# A nanobody against a Leeuwenhoekiella response regulator

The target was a response regulator receiver domain-containing protein from Leeuwenhoekiella.

Target sequence: MAEDYILSIEDNNTDIALMNRIFQKNIPHYGIKHISDGQEAVAFLESEAFRLQQPKLVLLDIKVPRLNGLQILKKFRKIEAYLGIPVVMMSSSDRKDEIIKAYKLGANSFIEKPRNYPELSKALPALINYWIVYNK

Starting nanobody, numbered sequentially along the chain: QVQLVESGGALVQPGGSLRLSCAASGFTLRYVQMRWYRQAPGKEREWVAGMIIEHGLTSYEDSVKGRFTISRDDARNTVYLQMNSLKPEDTAVYYCNVYLGRQYWGQGTQVTVSS

Computed backbone of the complex, before any changes:
């Protein structure tokens, strides 16, 4: 009944628009829901709506207003019922300390956002499919 | 089905070297973090080293830094632990580990360091 979906926590309108096109063209079996604010993201992750219809995967940008992505990840990973939901961190940089910290906080993977649409349109479907296939 | 199979454990003298292998099947080494743990007799299992596969980023427990090196072979879907300058306190069963929605462990491989 309910459509399977990916949760995207990202405030950059250009990236949101690109993700929407990629999902429409390259990932048609999953909807995508965007939240553009860190406090709104945490409120949603703690909501009844989330409990009743969980995403297949969470795409979580590090740079998000009010609560950044690492803070959101830390809060989310304290909710034992949702430990099985894969979380993929996204960042425009690949700083080693951020990558190491993300994994320590419970990220399943960390991807540097590609600079262009062809790279994103290849990387995003491959990464999503990997975690949906292998995350048991 | 996800499987991890360790090999390469042996009896060696202090100061010697060993390379352990962890052959993975049922998933591709790509976006995961692969970890090595060890368990000495009568002690709890402890983390030794880890590798974030896609980024090639490695981390090590303080007592093994500079002596152990984790690496991978993508063609063989295998992770390695090169252990140099081995000490008696490195004696343990070594386990490979991955998290894919739950923890998966190999059977372990025995490393014994004694004169």
């Amino acid at each position: 009944m309910a459509e399977d979906y990916i949760l995207s926590i990202e405030d950059n309108n250009t990236d949101i628009a690109l993700m929407n096109r990629i999902f429409q063209k390259n990932i048609p079996h999953y909807g995508i829901k965007h939240i553009s604010d860190g406090q709104e993201a945490v409120a949603f992750l703690e909501s009844e709506a989330f409990r009743l219809q969980q995403p297949k995967l969470v795409l979580l940008d590090i740079k998000v207003p009010r609560l950044n992505g690492l803070q959101i990840l830390k809060k989310f990973r304290k909710i034992e019922a949702y430990l099985g939901i894969p979380v993929v961190m996204m960042s425009s940089s690949d700083r080693k300390d951020e990558i190491i910290k993300a994994y320590k906080l419970g990220a399943n993977s960390f991807i540097e956002k590609p600079r262009n649409y062809p790279e994103l349109s290849k990387a995003l479907p491959a990464l999503i499919n990997y975690w949906i296939v292998y995350n048991k | 089905q996800v499987q991890l199979v360790e090999s390469g454990g042996a009896l060696v003298q202090p100061g010697g070297s060993l390379r352990l292998s962890c052959a993975a099947s049922g998933f591709t080494l790509r976006y995961v973090q692969m970890r090595w743990y060890r368990q000495a007799p009568g002690k709890e299992r402890e983390w030794v080293a880890g590798m974030i596969i896609e980024h090639g980023l490695t981390s090590y427990e303080d007592s093994v830094k500079g002596r152990f090196t984790i690496s991978r072979d993508d063609a063989r879907n295998t992770v390695y632990l090169q252990m140099n300058s081995l000490k008696p306190e490195d004696t343990a069963v070594y386990y490979c580990n991955v998290y894919l929605g739950r923890q998966y462990w190999g059977q372990g491989t025995q490393v014994t360091v004694s004169s």

All structures and binding effects described here were computed, and none was measured.

## The CDR1 and CDR3 contacts

Step 1 introduced Y31V and Q33E into CDR1. Binder Tyr31 had rested against target Leu127, Tyr130 and Trp131, with its backbone hydrogen-bonded to target Tyr103, which binder Gln33 also touched. Predicted affinity fell sharply, and the starting design remained the current lead. The variant could not be placed reliably on the target; valine may have been too small to cover this hydrophobic patch.

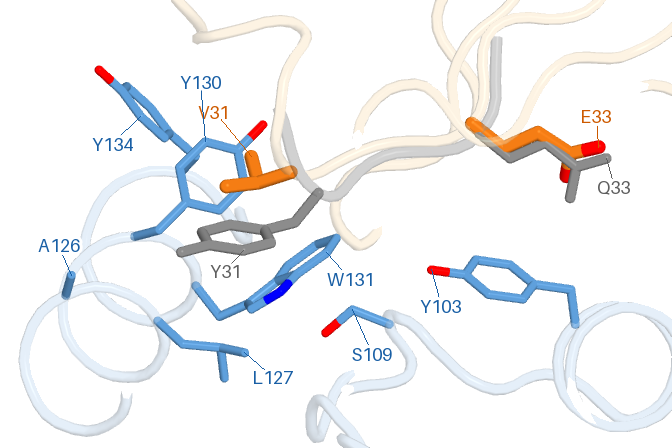
Y31V and Q33E overlaid on the earlier pose, with old side chains gray, new ones orange, and target residues, including Tyr103, Tyr130 and Trp131, blue. Each close-up shows one of several predicted models, with close polar atoms joined by dashes; the text follows the consensus of the predictions, so the two can differ.

Step 2 combined Y31M with L100I and Y104E in CDR3. Binder Leu100 had contacted target Trp131 and Tyr134 and shared a backbone hydrogen bond with target Lys136, which binder Tyr104 grazed. This variant was predicted to bind much more weakly and was dropped. No dependable complex emerged, possibly again because position 31 had lost its ring.

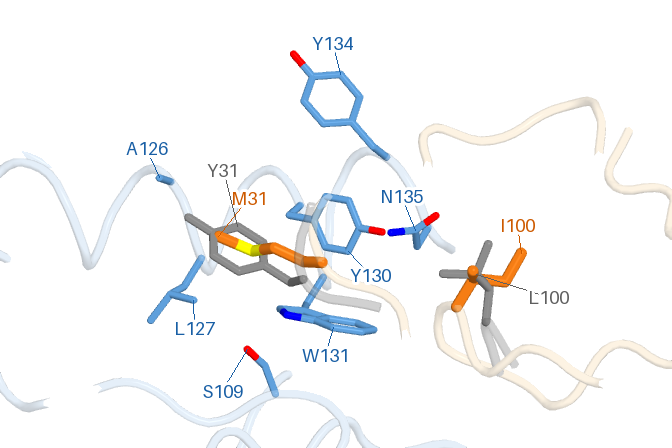
Y31M and L100I beside target Leu127, Tyr130, Trp131 and Tyr134.

In step 3, Y31F removed the hydroxyl from that ring, while G101W replaced a glycine whose backbone had bonded to target Asn135. The pair was predicted to be highly advantageous and gave the new current lead. Binder Phe31 lay against target Leu127 and Tyr130, its backbone now bonded to target Ser109. Binder Trp101 met target Pro86 and hydrogen-bonded to the backbone of target Trp131. New bonds also joined binder Tyr99 to target Arg77, and the binder's Leu100 backbone to target Asn108. The added indole plausibly filled space that glycine had left empty, although neither substitution was tested alone.

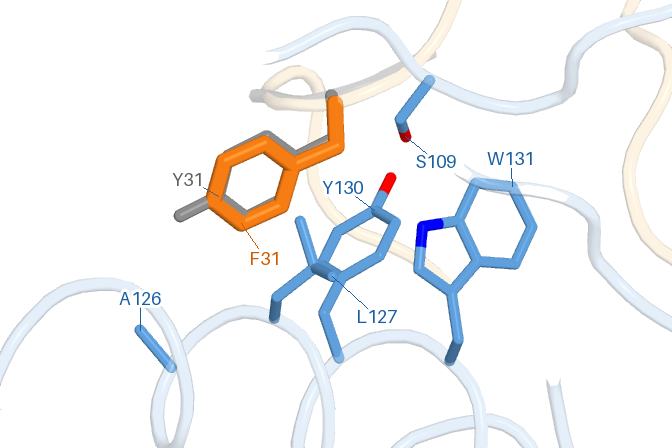
Y31F among target Ser109, Leu127, Tyr130 and Trp131.

Step 4 made T28W and R30I. The backbone of binder Thr28 had bonded to target Tyr130, while binder Arg30 only brushed that residue and target Ala126. The result was expected to be a far weaker binder and was discarded. Yet Trp28 kept the backbone bond and Ile30 settled against target Tyr130, so the contacts did not explain the loss.

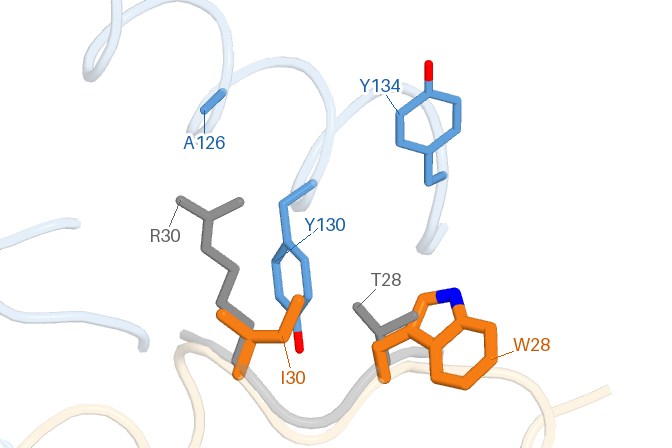
T28W and R30I near target Ala126, Tyr130 and Tyr134.

Step 5 brought together V32P, Q33E and Y99R. Binder Val32 had touched target Tyr130 and Trp131, and Gln33 target Tyr103. Binder Tyr99 had rested on target Gly106 and bonded to the target's Arg77 and Leu83 backbone. Predicted affinity rose, and all three substitutions were carried forward. Pro32 stayed on target Tyr130, Glu33 on target Tyr103, and Arg99 on target Gly106, though near the like charge of target Arg77. Proline may have stiffened CDR1 enough to offset that repulsion, but the individual contributions were unresolved.

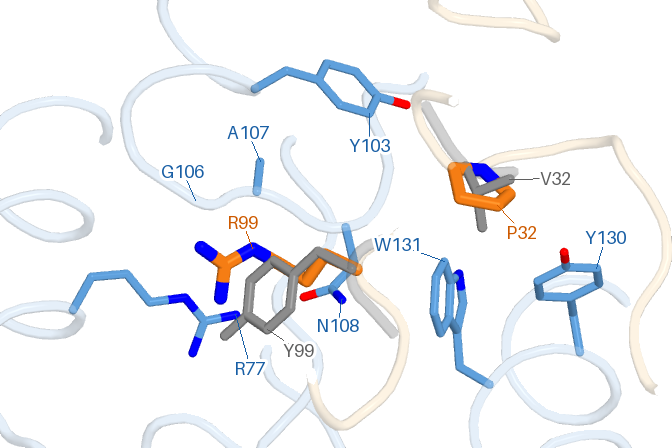
Y99R and V32P with target Arg77, Gly106, Tyr130 and Trp131.

## CDR2 and the neighboring loops

Step 6 paired I52V with L100Y. Binder Ile52 had leaned on target Ile99, Ile100 and Tyr103, and binder Leu100 on target Trp131. The substitutions were predicted to be severely damaging and were not kept. With no credible pose, the cause was uncertain: valine may have left a gap, or tyrosine may have crowded a site suited to leucine.

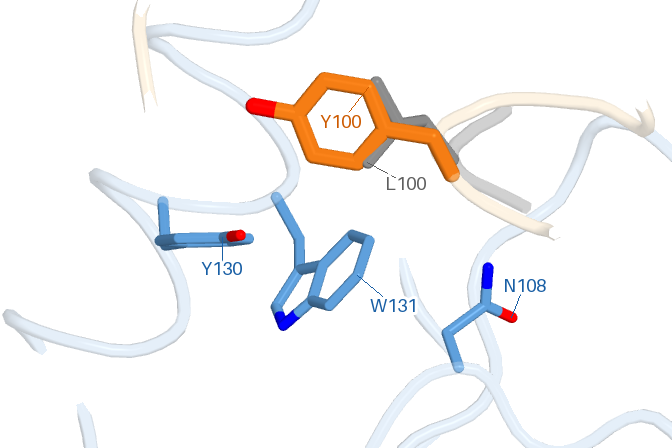
L100Y beside target Asn108, Tyr130 and Trp131.

Step 7 tested F27N and L57V. Binder Phe27 had skimmed target Tyr130, and binder Leu57 had covered Lys96 and Ile99 on a target helix. Predicted affinity fell steeply, leaving the current lead unchanged. Asn27 made no lasting contact, and Val57 exchanged target Ile99 for Ile100. The backbone bonds from binder Thr28 and Phe31 disappeared while other bonds formed, suggesting that the nanobody had shifted unfavorably.

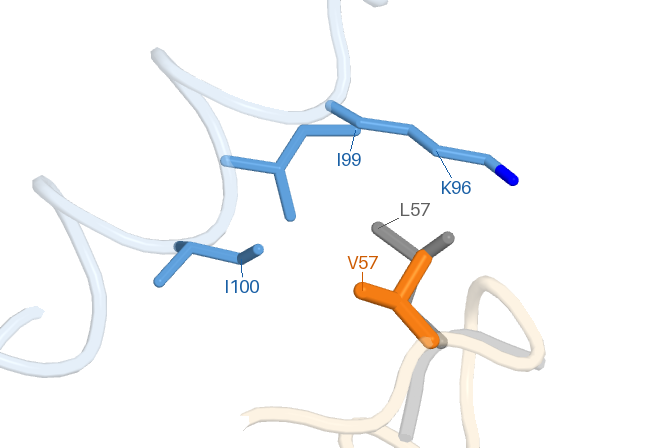
L57V against target Lys96, Ile99 and Ile100.

In step 8, L57S altered the same helix contact, and W101I replaced the indole then lying against target Asn135. The variant, expected to be a much weaker binder, was set aside. It had no well-defined pose, perhaps because both CDR2 and CDR3 had given up nonpolar surface.

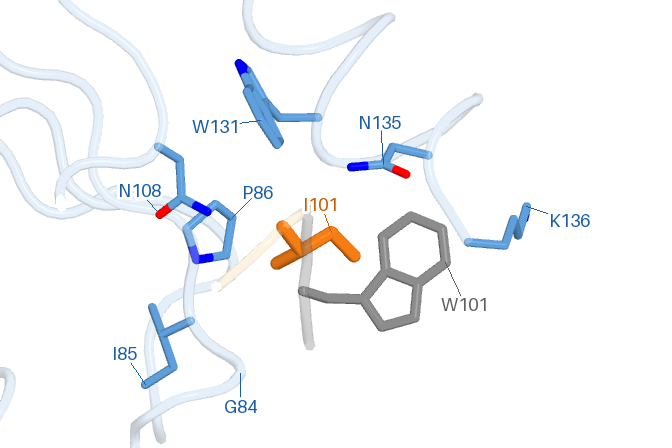
W101I near target Pro86, Trp131, Asn135 and Lys136.

Step 9 applied R99S and W101Q to the binder residues touching target Gly106 and Asn135. The design was predicted to bind far more weakly and went no further. Ser99 only grazed target Asn108 and Trp131, and Gln101 made glancing contact with the target loops around Gly84 and Asn135. These smaller polar side chains probably left the site underfilled.

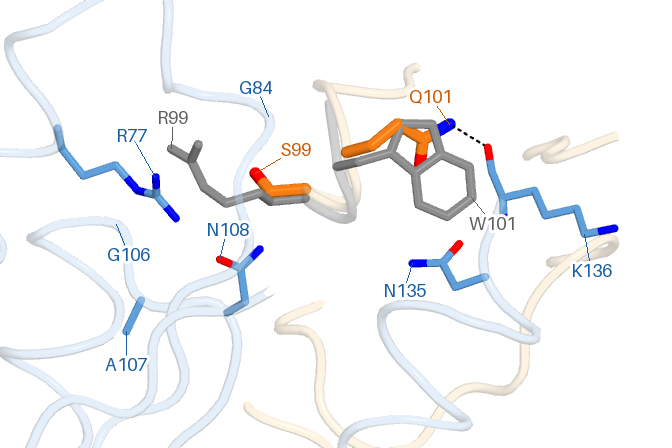
W101Q and R99S with target Arg77, Gly106, Asn108 and Asn135.

## The aromatic patch and the Ile99 helix of the target

Step 10 made R30N and F31Y. Binder Arg30 had scarcely reached target Tyr130, whereas Phe31 sat among target Ser109, Leu127, Tyr130 and Trp131. Predicted affinity fell, and the current lead stood. Asn30 remained peripheral, and Tyr31 kept the position's contacts except target Ser109, a difference too small to show which substitution was responsible.

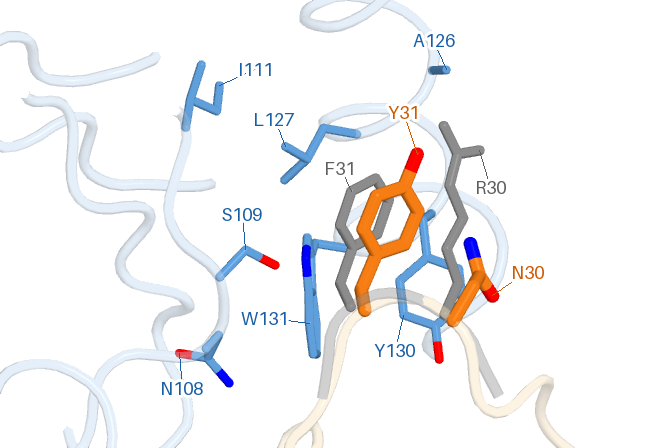
F31Y and R30N near target Ser109, Leu127, Tyr130 and Trp131.

Step 11 changed the same arginine through R30P, while L57Y replaced the leucine on target Lys96 and Ile99. This combination was predicted to be strongly damaging and was rejected. Tyr57 additionally reached target Ile100, and the Pro30 backbone bonded to target Tyr130, but binder Thr28 and Phe31 lost their backbone bonds. Proline may have reshaped CDR1 at a cost that the new contacts could not repay.

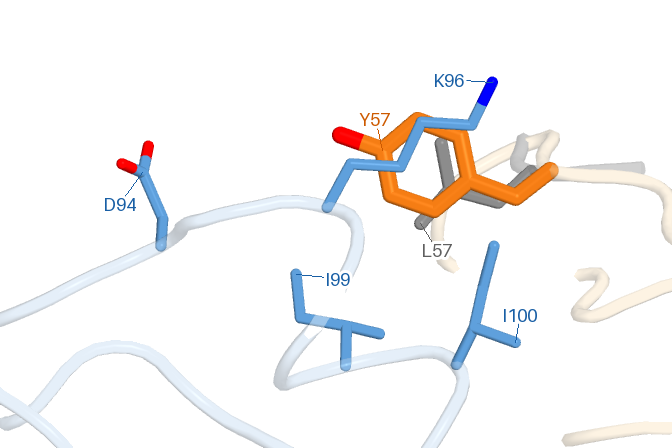
L57Y beside target Lys96, Ile99 and Ile100.

Step 12 comprised T28R, F31L and L57F, at binder positions that had respectively bonded to target Tyr130, covered the patch around it, and touched target Lys96 and Ile99. A large fall in predicted affinity ruled the variant out. No reliable pose was found, as in the earlier steps that removed the aromatic ring at position 31, although the other substitutions could have contributed.

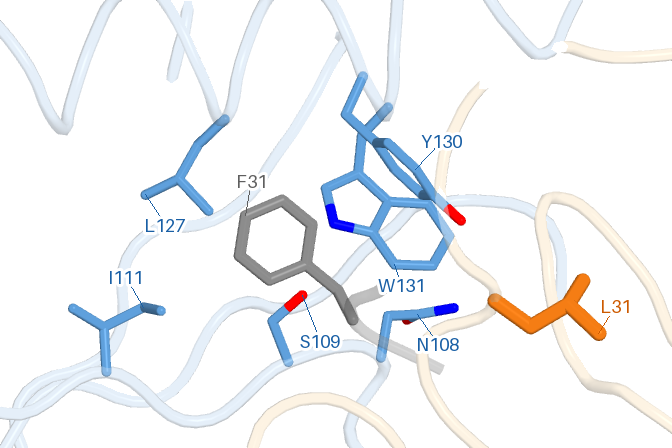
F31L overlaid on the earlier pose, with target Leu127, Tyr130 and Trp131.

## The CDR3 and CDR2 flanks

Step 13 introduced L100E and W101Y where the binder had met target Trp131 and Asn135. The variant was expected to be a far weaker binder and was not retained. Its placement was uncertain; burying a carboxylate against target Trp131 would plausibly have been costly.

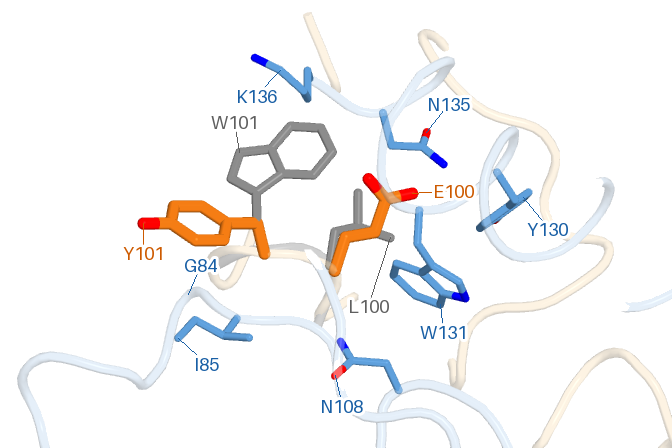
W101Y and L100E overlaid on the earlier pose, near target Asn108, Trp131 and Asn135.

Step 14 joined F31Y, on the patch around target Tyr130, with L57I, where leucine had touched target Lys96 and Ile99. This design was predicted to bind more tightly and became the current lead. Tyr31 preserved the phenylalanine's contacts, while Ile57 added target Ile100 without losing the others. Because F31Y had accompanied a decline in step 10, isoleucine's fit against the helix seemed the likelier source of the gain.

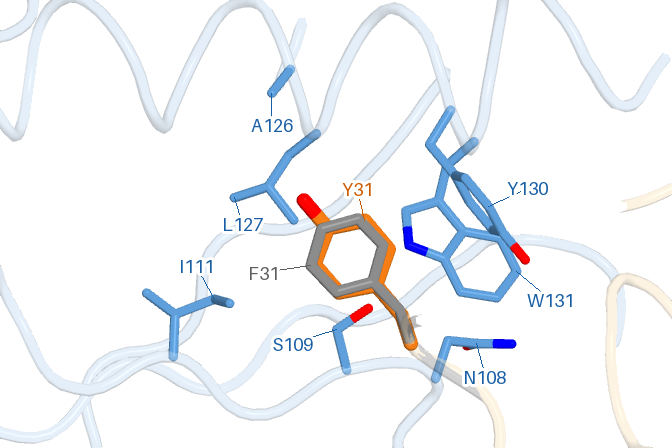
F31Y among target Ser109, Leu127, Tyr130 and Trp131.

Step 15 tried R30S, I57L and W101L. Binder Arg30 had brushed target Ala126 and Tyr130, and Ile57 had spanned target Lys96, Ile99 and Ile100. Binder Trp101 had contacted target Trp131, Asn135 and Lys136. Predicted affinity fell, so none was adopted. Leu57 lost target Ile100; Leu101 touched target Pro86, Asn135 and Lys136 but lacked the indole's hydrogen bond to the backbone of target Trp131. Either loss could have mattered.

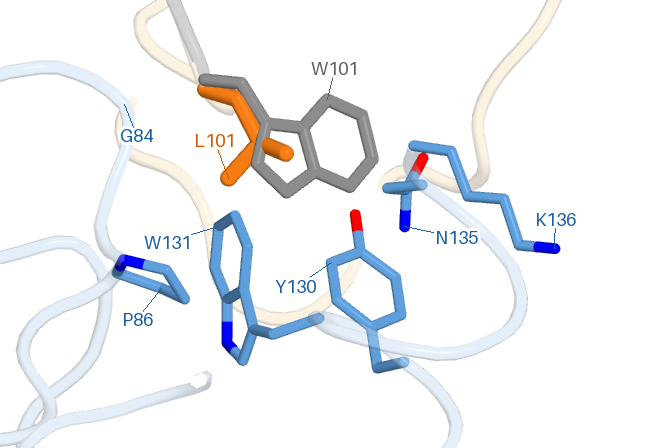
W101L beside target Pro86, Trp131, Asn135 and Lys136.

Step 16 placed H55R, I57L and S59L in CDR2. Binder His55 had rested on target Ile99 and Phe110, bonding to the latter's backbone. Target Ile100 had met binder Ile57 and, faintly, Ser59. The variant was predicted to bind much more weakly and was discarded. Arg55 retained only target Ile99, and although Leu59 reached target Ile100, binder residues 52 and 57 no longer did. Losing the histidine's hydrogen bond and ring contact probably contributed.

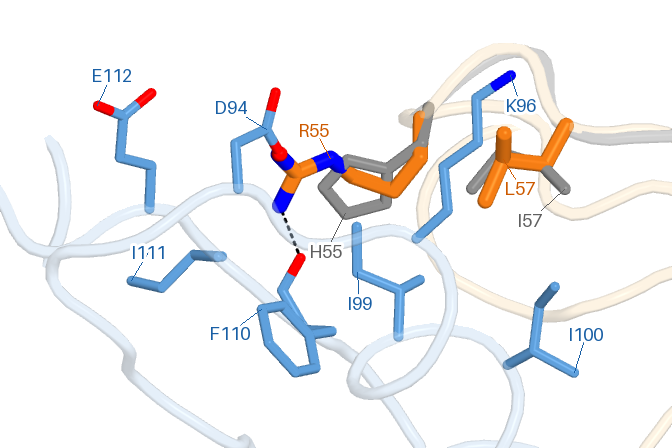
H55R and I57L with target Lys96, Ile99, Ile100 and Phe110.

## The interface as a whole

The best design came from step 14. It carried V32P, Q33E, L57I, Y99R and G101W, had a confidently modelled interface, and was predicted to bind far more tightly than the starting nanobody.

Final sequence: QVQLVESGGALVQPGGSLRLSCAASGFTLRYPEMRWYRQAPGKEREWVAGMIIEHGITSYEDSVKGRFTISRDDARNTVYLQMNSLKPEDTAVYYCNVRLWRQYWGQGTQVTVSS

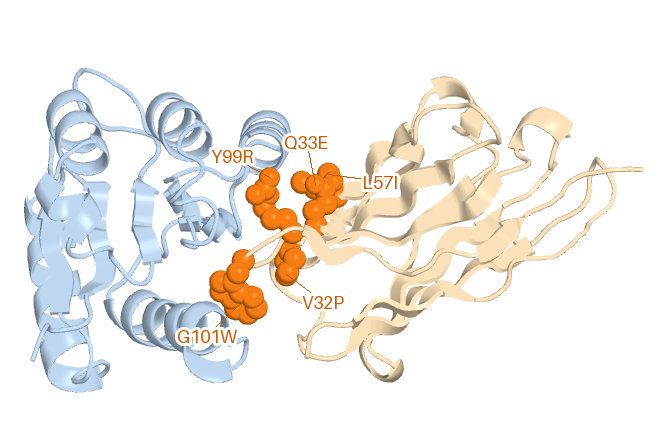
The final complex, with the target pale blue, the binder pale orange, and side chains differing from the start as orange spheres.

The predictions favored an aromatic residue, tyrosine or phenylalanine, at binder position 31 against target Leu127, Tyr130 and Trp131. In CDR2 they favored isoleucines at 52 and 57 on the target's Ile99 helix, with His55 bonded to the backbone of target Phe110. In CDR3 they favored Leu100 against target Trp131, and Trp101 for both bulk and a hydrogen-bond donor. Binder Pro32, Glu33 and Arg99 were supported only as a group.

The predictions disfavored variants with nonaromatic residues at 31, replacements of binder Leu100 or Trp101, smaller or aromatic residues at 57, or loss of the backbone bond from binder Thr28. Every variant lacking binder Arg30 also had lower predicted affinity, despite that residue's slight contact. Since substitutions always came in combination, each of these preferences remained an inference.